Mutating a nanobody against a bacterial coiled-coil protein

The starting design was a nanobody (VHH) of 126 residues, and the model could not place it on the target with any confidence. The target was a bacterial coiled coil domain-containing protein, or possibly one domain of it.

Target sequence: MSEKEAYEKKLQAQLDEWNSEIDKLKAKADKAEADAQLEYYQQIDALREKQEKSNQKLDELKSASDDAWKDLKTGIDSALDSLGRSLESAKSRFK

Starting binder: QVQLVESGGGLVQPGGSLRLSCAASGSIFFLSNTGWYRQAPGKQRELVAHIEKFGLTDYADSVKGRFTISRDNAKNTVYLQMNSLKPEDTAVYYCNEEDKYYDDDSGEPIGEYDSWGQGTQVTVSS

Predicted complex (target, then binder):
């Protein structure tokens, strides 16, 4: 397995885990009191937007050549960092 | 500020095994790059093993096949499994964490941090 393929698999696994966490937050939002639900759904919408950006970066990685893929690492790190930090913030706010 | 605490060092015979732990505390634990370094008396500190924030690993040639670095994000802990230990592995082992902060709009790095633990002694003697 190439270094690129190993990186792809680990990124995909991380995104899959975070997707499951977002689904759990959605379930909490669905059960929340009405006065909290609007804020929770706004947080989930923001997370879904960052998730979409992260998926786009993974798609770019999958399409990149073995010669060029390392140039994408900064953008990938940035997108996943943004999603991961926002997810942790949302988890602390969904009481 | 991220704080790192190493543990798991000790005295072991050649051919033995130890598992080092680096427990992190602070605001963000799972988005960091972590490395294990070692320093023997009178020698320069050297990289032993490194794990990137999304799981890619790299090793010094002298430890490949014997040492394994791994991460448990739920516990905010990075491990170094050391097998087939040799007297030349005797050193103080340090963990190091580094991470970058990114601008949400441009994606460019806007800051970074670099933290070191206090070290744990590994002694391999017959």
């Amino acid at each position: 397995m190439s270094e690129k393929e190993a990186y792809e698999k680990k990124l995909q696994a991380q995104l899959d885990e975070w997707n499951s966490e977002i689904d759990k937050l959605k379930a909490k939002a669905d059960k929340a009191e009405a006065d909290a639900q609007l804020e929770y759904y706004q947080q989930i919408d923001a997370l879904r937007e960052k998730q979409e950006k992260s998926n786009q970066k993974l798609d770019e990685l999958k399409s990149a050549s073995d010669d060029a893929w390392k140039d994408l690492k900064t953008g990938i790190d940035s997108a996943l960092d943004s999603l991961g930090r926002s997810l942790e913030s949302a988890k602390s706010r969904f009481k | 500020q991220v704080q790192l605490v190493e543990s798991g060092g000790g005295l072991v015979q050649p051919g033995g095994s130890l598992r080092l732990s680096c427990a992190a505390s602070g605001s963000i634990f799972f988005l960091s790059n972590t490395g294990w370094y070692r320093q023997a008396p009178g020698k320069q500190r050297e990289l032993v093993a490194h794990i990137e924030k999304f799981g890619l690993t790299d090793y010094a040639d002298s430890v490949k096949g014997r040492f394994t670095i791994s991460r448990d994000n739920a516990k905010n802990t990075v491990y170094l499994q050391m097998n087939s230990l040799k007297p030349e592995d005797t050193a103080v082992y340090y963990c190091n964490e580094e991470d970058k902060y990114y601008d949400d709009d441009s994606g460019e790095p806007i800051g970074e941090y670099d933290s070191w633990g206090q070290g744990t002694q590994v002694t391999v003697s017959s």

Every structure and outcome here was computed, and none was measured. Residues are numbered sequentially along each chain, not by an antibody scheme. Mutations are always in the binder, and each mutant was built on and compared with the best design so far, called the reference.

1. Carrying F30->E and K100->R, the binder was predicted to bind worse than the reference, here the starting design. The first mutation swapped a CDR1 aromatic ring for an acid, while the second kept a positive charge in CDR3. Neither design had a reliable pose, so there were no contacts to explain the drop.

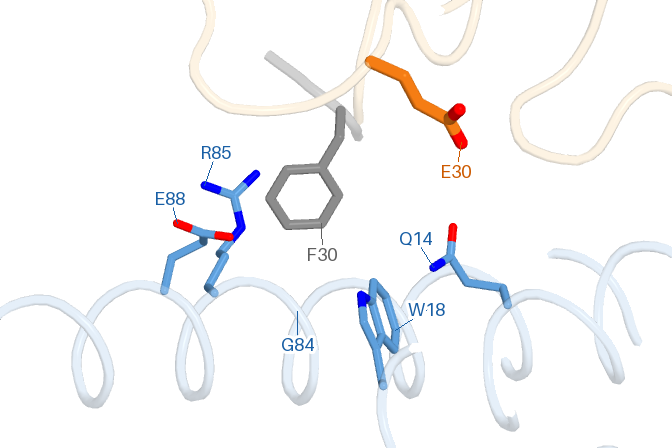
F30->E near target Q14, W18, G84, R85 and E88, with the old side chain gray, the new one orange and target residues blue. Here and below, any dashes link polar atoms that lie close in one sampled model; the discussion ignores those that don't recur across predictions.

2. The binder bearing G55->P was predicted to engage the target less tightly than the reference did. Proline restricts the backbone far more than glycine, which may not have suited this part of CDR2. With the placement still uncertain, that is only a guess.

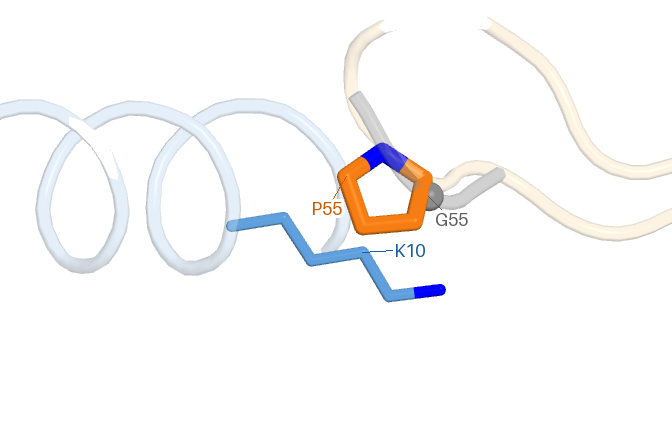
G55->P, with target K10.

3. The predicted affinity of the K53->M, L56->I and G107->A mutant came out behind the reference. In CDR2 it removed a positive charge and moved a side-chain branch closer to the backbone, and in CDR3 it added a methyl group. No dependable pose emerged, and the three effects could not be separated.

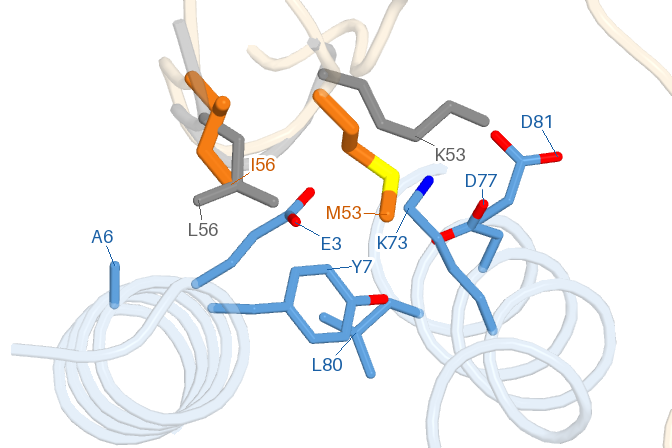
L56->I and K53->M, with target E3, A6, Y7, K73, D77, L80 and D81.

4. With L56->S, the binder was expected to bind worse than the reference. A small hydroxyl side chain replaced a greasy one in CDR2. Losing hydrophobic surface could have hurt, but the model offered no trustworthy contacts to check that against.

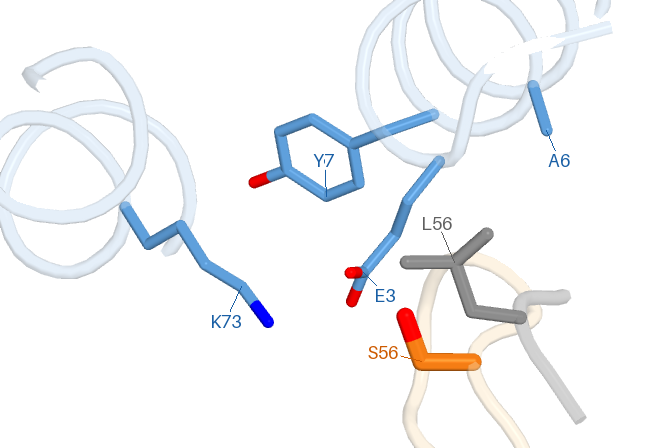
L56->S, with target E3, A6, Y7 and K73.

5. The binder bearing K53->R and Y102->L was modelled as engaging the target more tightly than the reference, and it became the new reference. A credible pose now appeared. In CDR2, R53 formed salt bridges with target D77 and D81 and lay against target L80. In CDR3, L102 rested on target S78 and made a backbone hydrogen bond to it. The two target aspartates sit about a helical turn apart, and arginine's broad guanidinium group can plausibly span such a pair better than lysine's single amine. Still, neither mutation was tested alone.

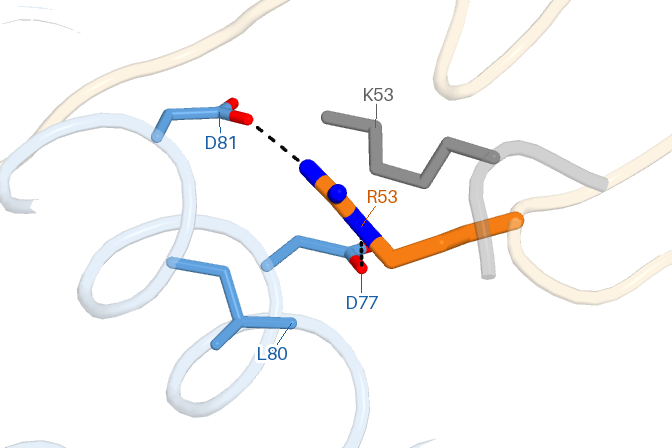
K53->R, with target D77, L80 and D81.

6. The computed affinity of the F30->Y mutant came out about even with the reference. Binder F30 had packed against target W18, G84 and R85, whereas the tyrosine held no lasting contact. The contacts did not explain why that loss cost so little, and the reference kept F30.

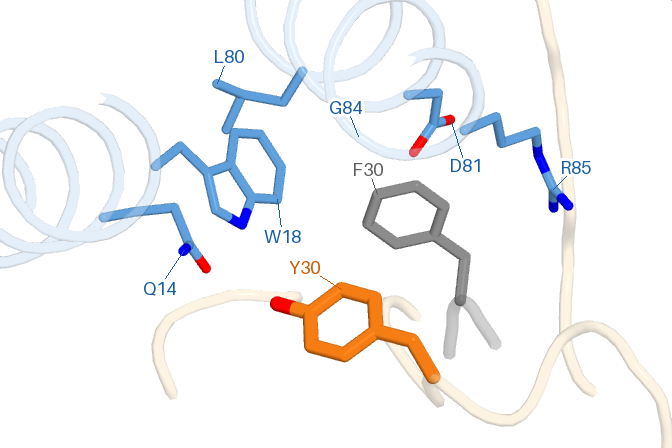
F30->Y, with target Q14, W18, L80, D81, G84 and R85.

7. Carrying T57->I, the binder was predicted to bind worse than the reference. This CDR2 threonine had no steady contact with the target, yet with isoleucine there the whole pose became uncertain. No particular interaction accounted for that, and the mutation was dropped.

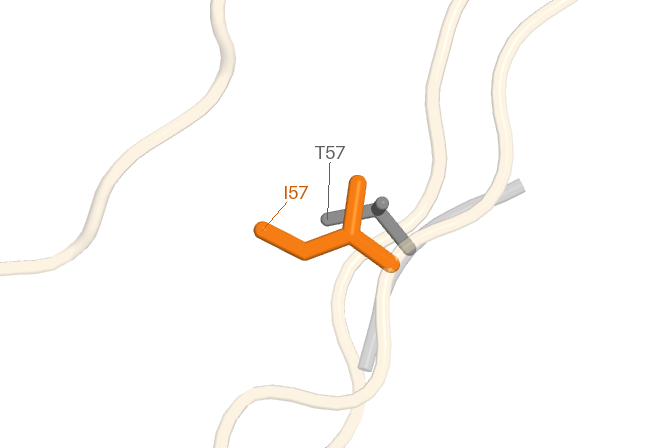
T57->I, with no target residue close enough to draw.

8. The binder bearing F30->Y, D99->Q and L102->Y was predicted to engage the target far more tightly than the reference, and replaced it. The pose shifted. Where binder F30 had only packed, Y30 lay against target Q14, W18 and E88 and hydrogen-bonded to the last two. In CDR3, D99 had sat near target D81, acid against acid, while neutral Q99 hydrogen-bonded to target R85. Binder Y102, the starting residue restored, gave up the leucine's backbone bond to target S78 but covered D77, S78 and D81.

Elsewhere, binder L31 gained packing on target W18 and G84, and binder L56 on target Y7. Binder R53 left target L80, and binder D104 and D105 lost their contacts with the target's K53. Relieved repulsion and broader aromatic packing are reasonable explanations, but the credit belongs to the set, particularly as F30->Y alone had changed little.

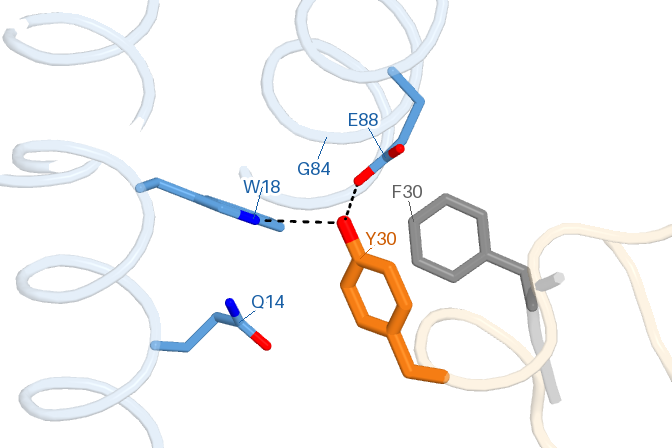
F30->Y, with the old binder laid onto the new pose and target Q14, W18, G84 and E88 drawn.

9. The predicted affinity of the T57->I mutant, built on this new reference, came out ahead, and the isoleucine was kept. Neither side chain touched the target consistently, so the contacts gave no reason. The same mutation had lost in mutant 7, which suggests an indirect effect that depended on the surrounding sequence or pose.

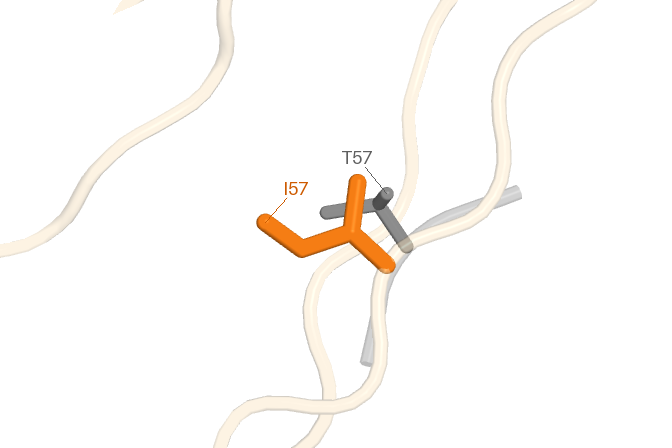
T57->I, with no target residue in drawing range.

10. With N33->D, the binder was computed to bind worse than the reference. This CDR1 position made no steady target contact either way. However, binder R53 lost its salt bridge and its hydrogen bond to the backbone of target D77, along with its packing on target D81. The added negative charge may have disturbed the arginine's approach to those acids.

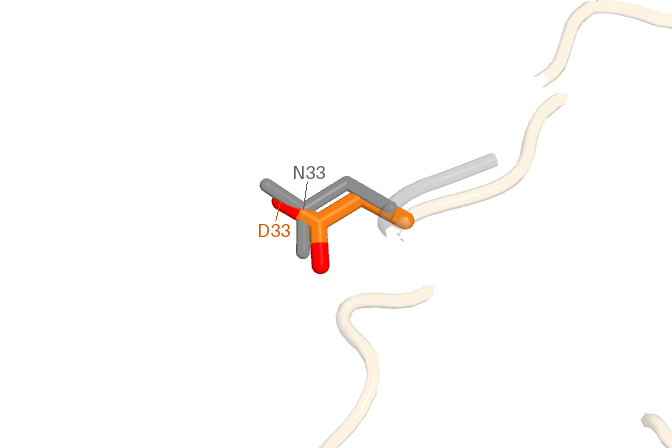
N33->D, with no target residue near enough to show.

11. The binder bearing S106->T was expected to engage the target about as tightly as the reference did. The mutation added a methyl group at a CDR3 position where neither residue held on to the target, so it presumably had little to act on. The serine stayed.

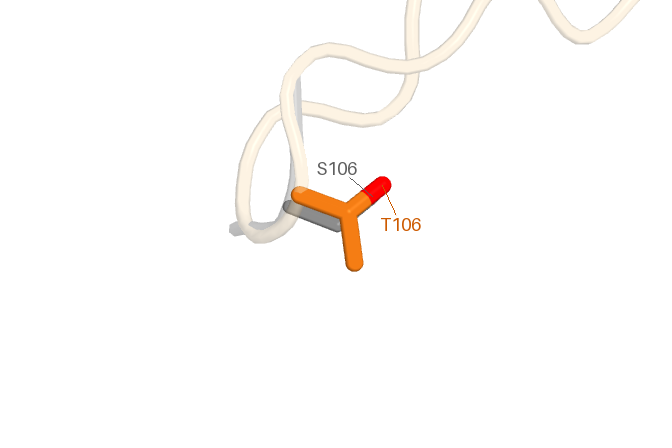
S106->T, with no target residue close enough to draw.

12. The modelled affinity of the Q99->H mutant fell behind the reference. Histidine kept the hydrogen bond that glutamine had made to target R85, but binder R53 lost its salt bridge with target D77. The stiffer ring may have satisfied its own partner at the expense of the fit elsewhere.

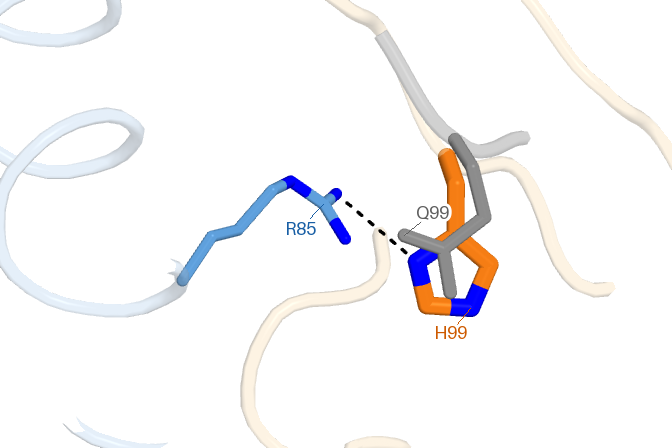
Q99->H, with target R85.

13. Carrying Y101->R, the binder was predicted to bind better than the reference, and took its place. The CDR3 tyrosine had packed on target R85, and the arginine did too, despite bringing like charges together. Binder F54 also lost its packing on target Q14, so the contacts did not explain the gain. Arginines can stack on each other, and nearby target acids such as D81 might have favored the extra positive charge, but no new salt bridge appeared.

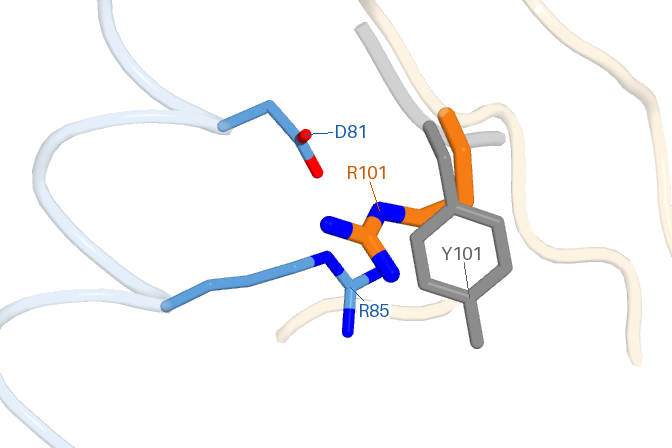
Y101->R, with target D81 and R85.

14. The binder bearing S106->T, now alongside R101, was predicted to hold the target about as tightly as the reference did. Position 106 again stayed out of steady contact. Binder P109 picked up packing on target T74 without a clear benefit, and the mutation was not carried forward.

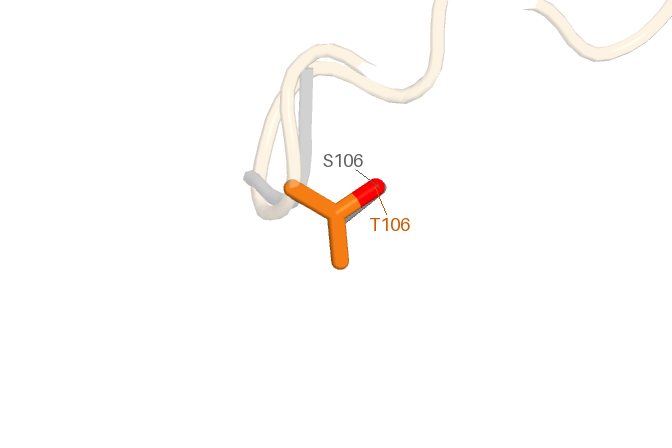
S106->T, with no target residue in drawing range.

15. The computed affinity of the I28->L and R53->N mutant came out far behind the reference. Binder R53 had bridged target D77 and D81, albeit close to the like charge of target R85, whereas the short, neutral asparagine only grazed D77. In CDR1, I28 had packed on target E88, and the leucine lay on target R85 instead.

Binder Y30 also lost its hydrogen bond to target W18, and binder L31 traded target G84 and R85 for L80. New packing of binder F54 on target K10 and Q14 did not compensate. The missing salt bridges were the likeliest cause, though I28->L may have contributed.

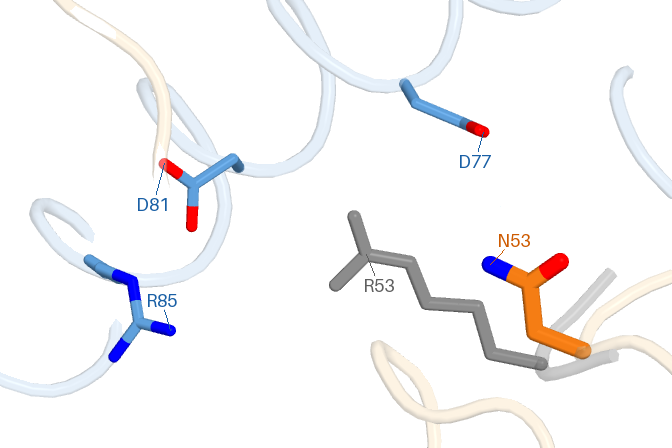
R53->N, with target D77, D81 and R85.

16. With E112->P, the binder was expected to bind worse than the reference. Neither residue at this CDR3 position made steady target contact, but two hydrogen bonds from the same loop disappeared: binder Y102 to target D77, and the backbone bond between binder G107 and target S78. Binder F54 regained target Q14. Proline probably altered how CDR3 presented its contacting residues.

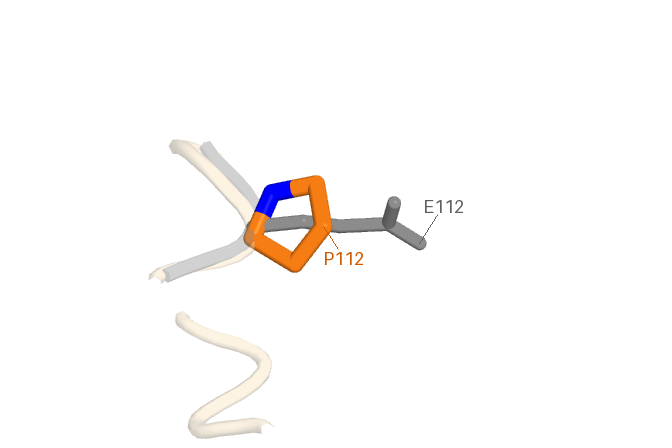
E112->P, with no target residue near enough to show.

17. The binder bearing N33->D, S106->T and Y113->I was modelled as engaging the target less tightly than the reference did. None of these positions, one in CDR1 and two in CDR3, had a lasting target contact before or after. Even so, the same two CDR3 hydrogen bonds were lost and binder R53 stopped packing on target D81, while binder F54 picked up target Q14. Earlier single mutants made N33->D a likelier suspect than S106->T, but the part played by Y113->I was unknown.

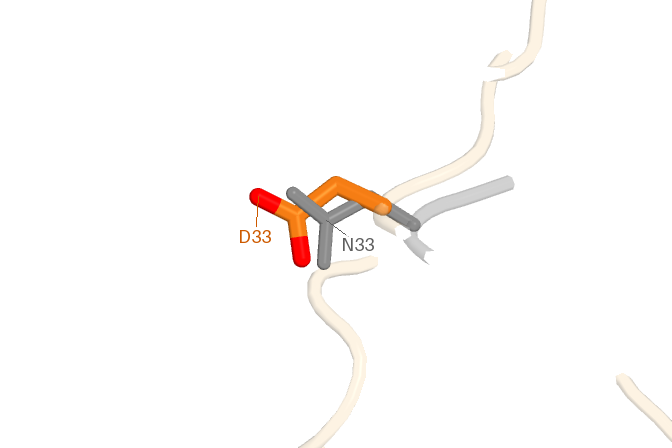
N33->D, with no target residue close enough to draw.

18. The predicted affinity of the mutant with N33->D alone came out behind the reference. The aspartate again stayed off the target. Binder R53 lost its salt bridge with target D77 and its packing on target D81, binder Y102 lost its hydrogen bond to D77, and binder E52 ended up near that same acid. Binder F54 gained target Q14. As in mutant 10, extra negative charge seemed to unsettle the contacts around the target's aspartates.

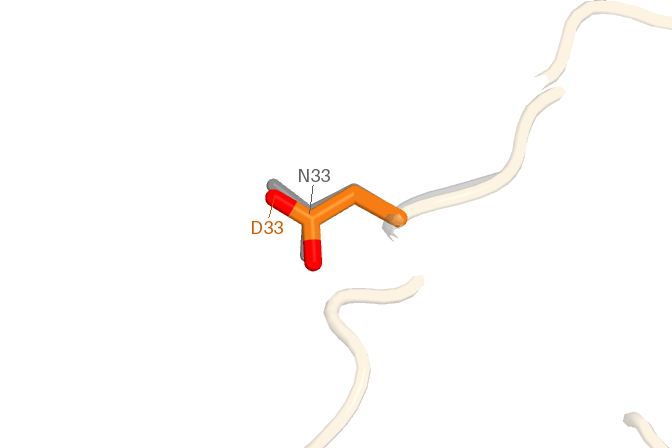
N33->D, with no target residue in drawing range.

19. Carrying L56->F and Y102->R, the binder was predicted to bind far worse than the reference. Binder L56 had fitted among target E3, Y7, W69 and K73. The larger phenylalanine kept E3 and Y7 and reached A6, but lost W69 and K73. Binder Y102 had covered target D77, S78 and D81 and hydrogen-bonded to D77. The arginine only packed on S78 and made a backbone hydrogen bond to it, forming no salt bridge despite the neighboring acids.

The hydrogen bonds from binder Q99 to target R85 and from binder G107 to target S78 also went. Both replacements appeared to fit less well, and the blame could not be divided.

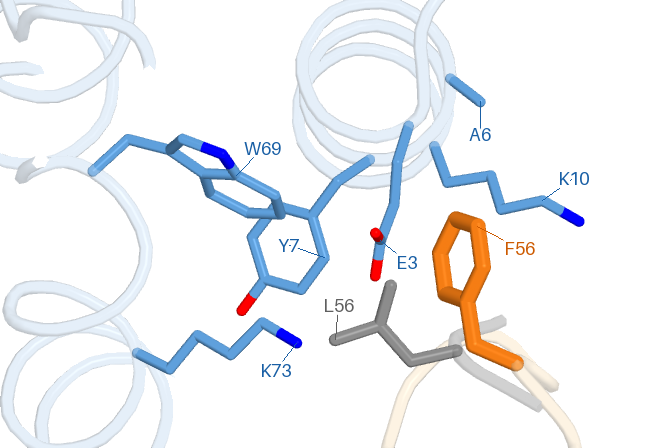
L56->F, with target E3, A6, Y7, K10, W69 and K73.

The best design overall was mutant 13, which differed from the start by F30->Y, K53->R, T57->I, D99->Q and Y101->R. It had a confidently modelled interface and was predicted to bind far better than the starting design.

Final binder: QVQLVESGGGLVQPGGSLRLSCAASGSIFYLSNTGWYRQAPGKQRELVAHIERFGLIDYADSVKGRFTISRDNAKNTVYLQMNSLKPEDTAVYYCNEEQKRYDDDSGEPIGEYDSWGQGTQVTVSS

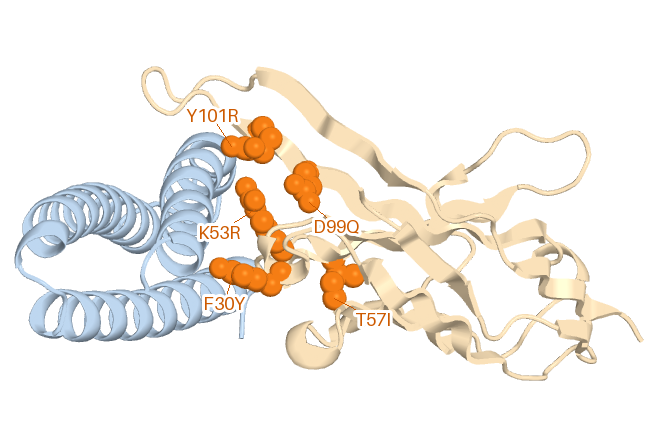
The final complex, with the target pale blue, the binder pale orange and side chains that differ from the start as orange spheres.

Against this helical target, the predictions favored a binder built around the acidic pair D77 and D81. That meant a long, positive arginine at binder 53 to bridge them, and a tyrosine at binder 102 to cover them and hydrogen-bond to D77. Next to these, binder D104 and the G107 backbone hydrogen-bonded to target S82 and S78. Target R85 was best met by a neutral glutamine at binder 99 and, less intuitively, an arginine at 101.

On either side, the favored contacts were mostly hydrophobic or aromatic. In CDR1, Y30 offered a ring and a hydroxyl to target W18 and E88, backed by I28 and L31. In CDR2, F54 packed on target Y7, L11 and L80, L56 reached both Y7 and W69, and E52 paired with target K73. Isoleucine at binder 57 helped only in the later pose, for unclear reasons.

The predictions argued against an acid at binder 33, histidine at 99 and proline at 112, and, less firmly, proline at 55. Every mutant that replaced L56 lost, as did those with a neutral residue at 53, although most carried other mutations too. Positions outside the interface needed care as well, since mutations there repeatedly came with lost contacts at target D77 and S78.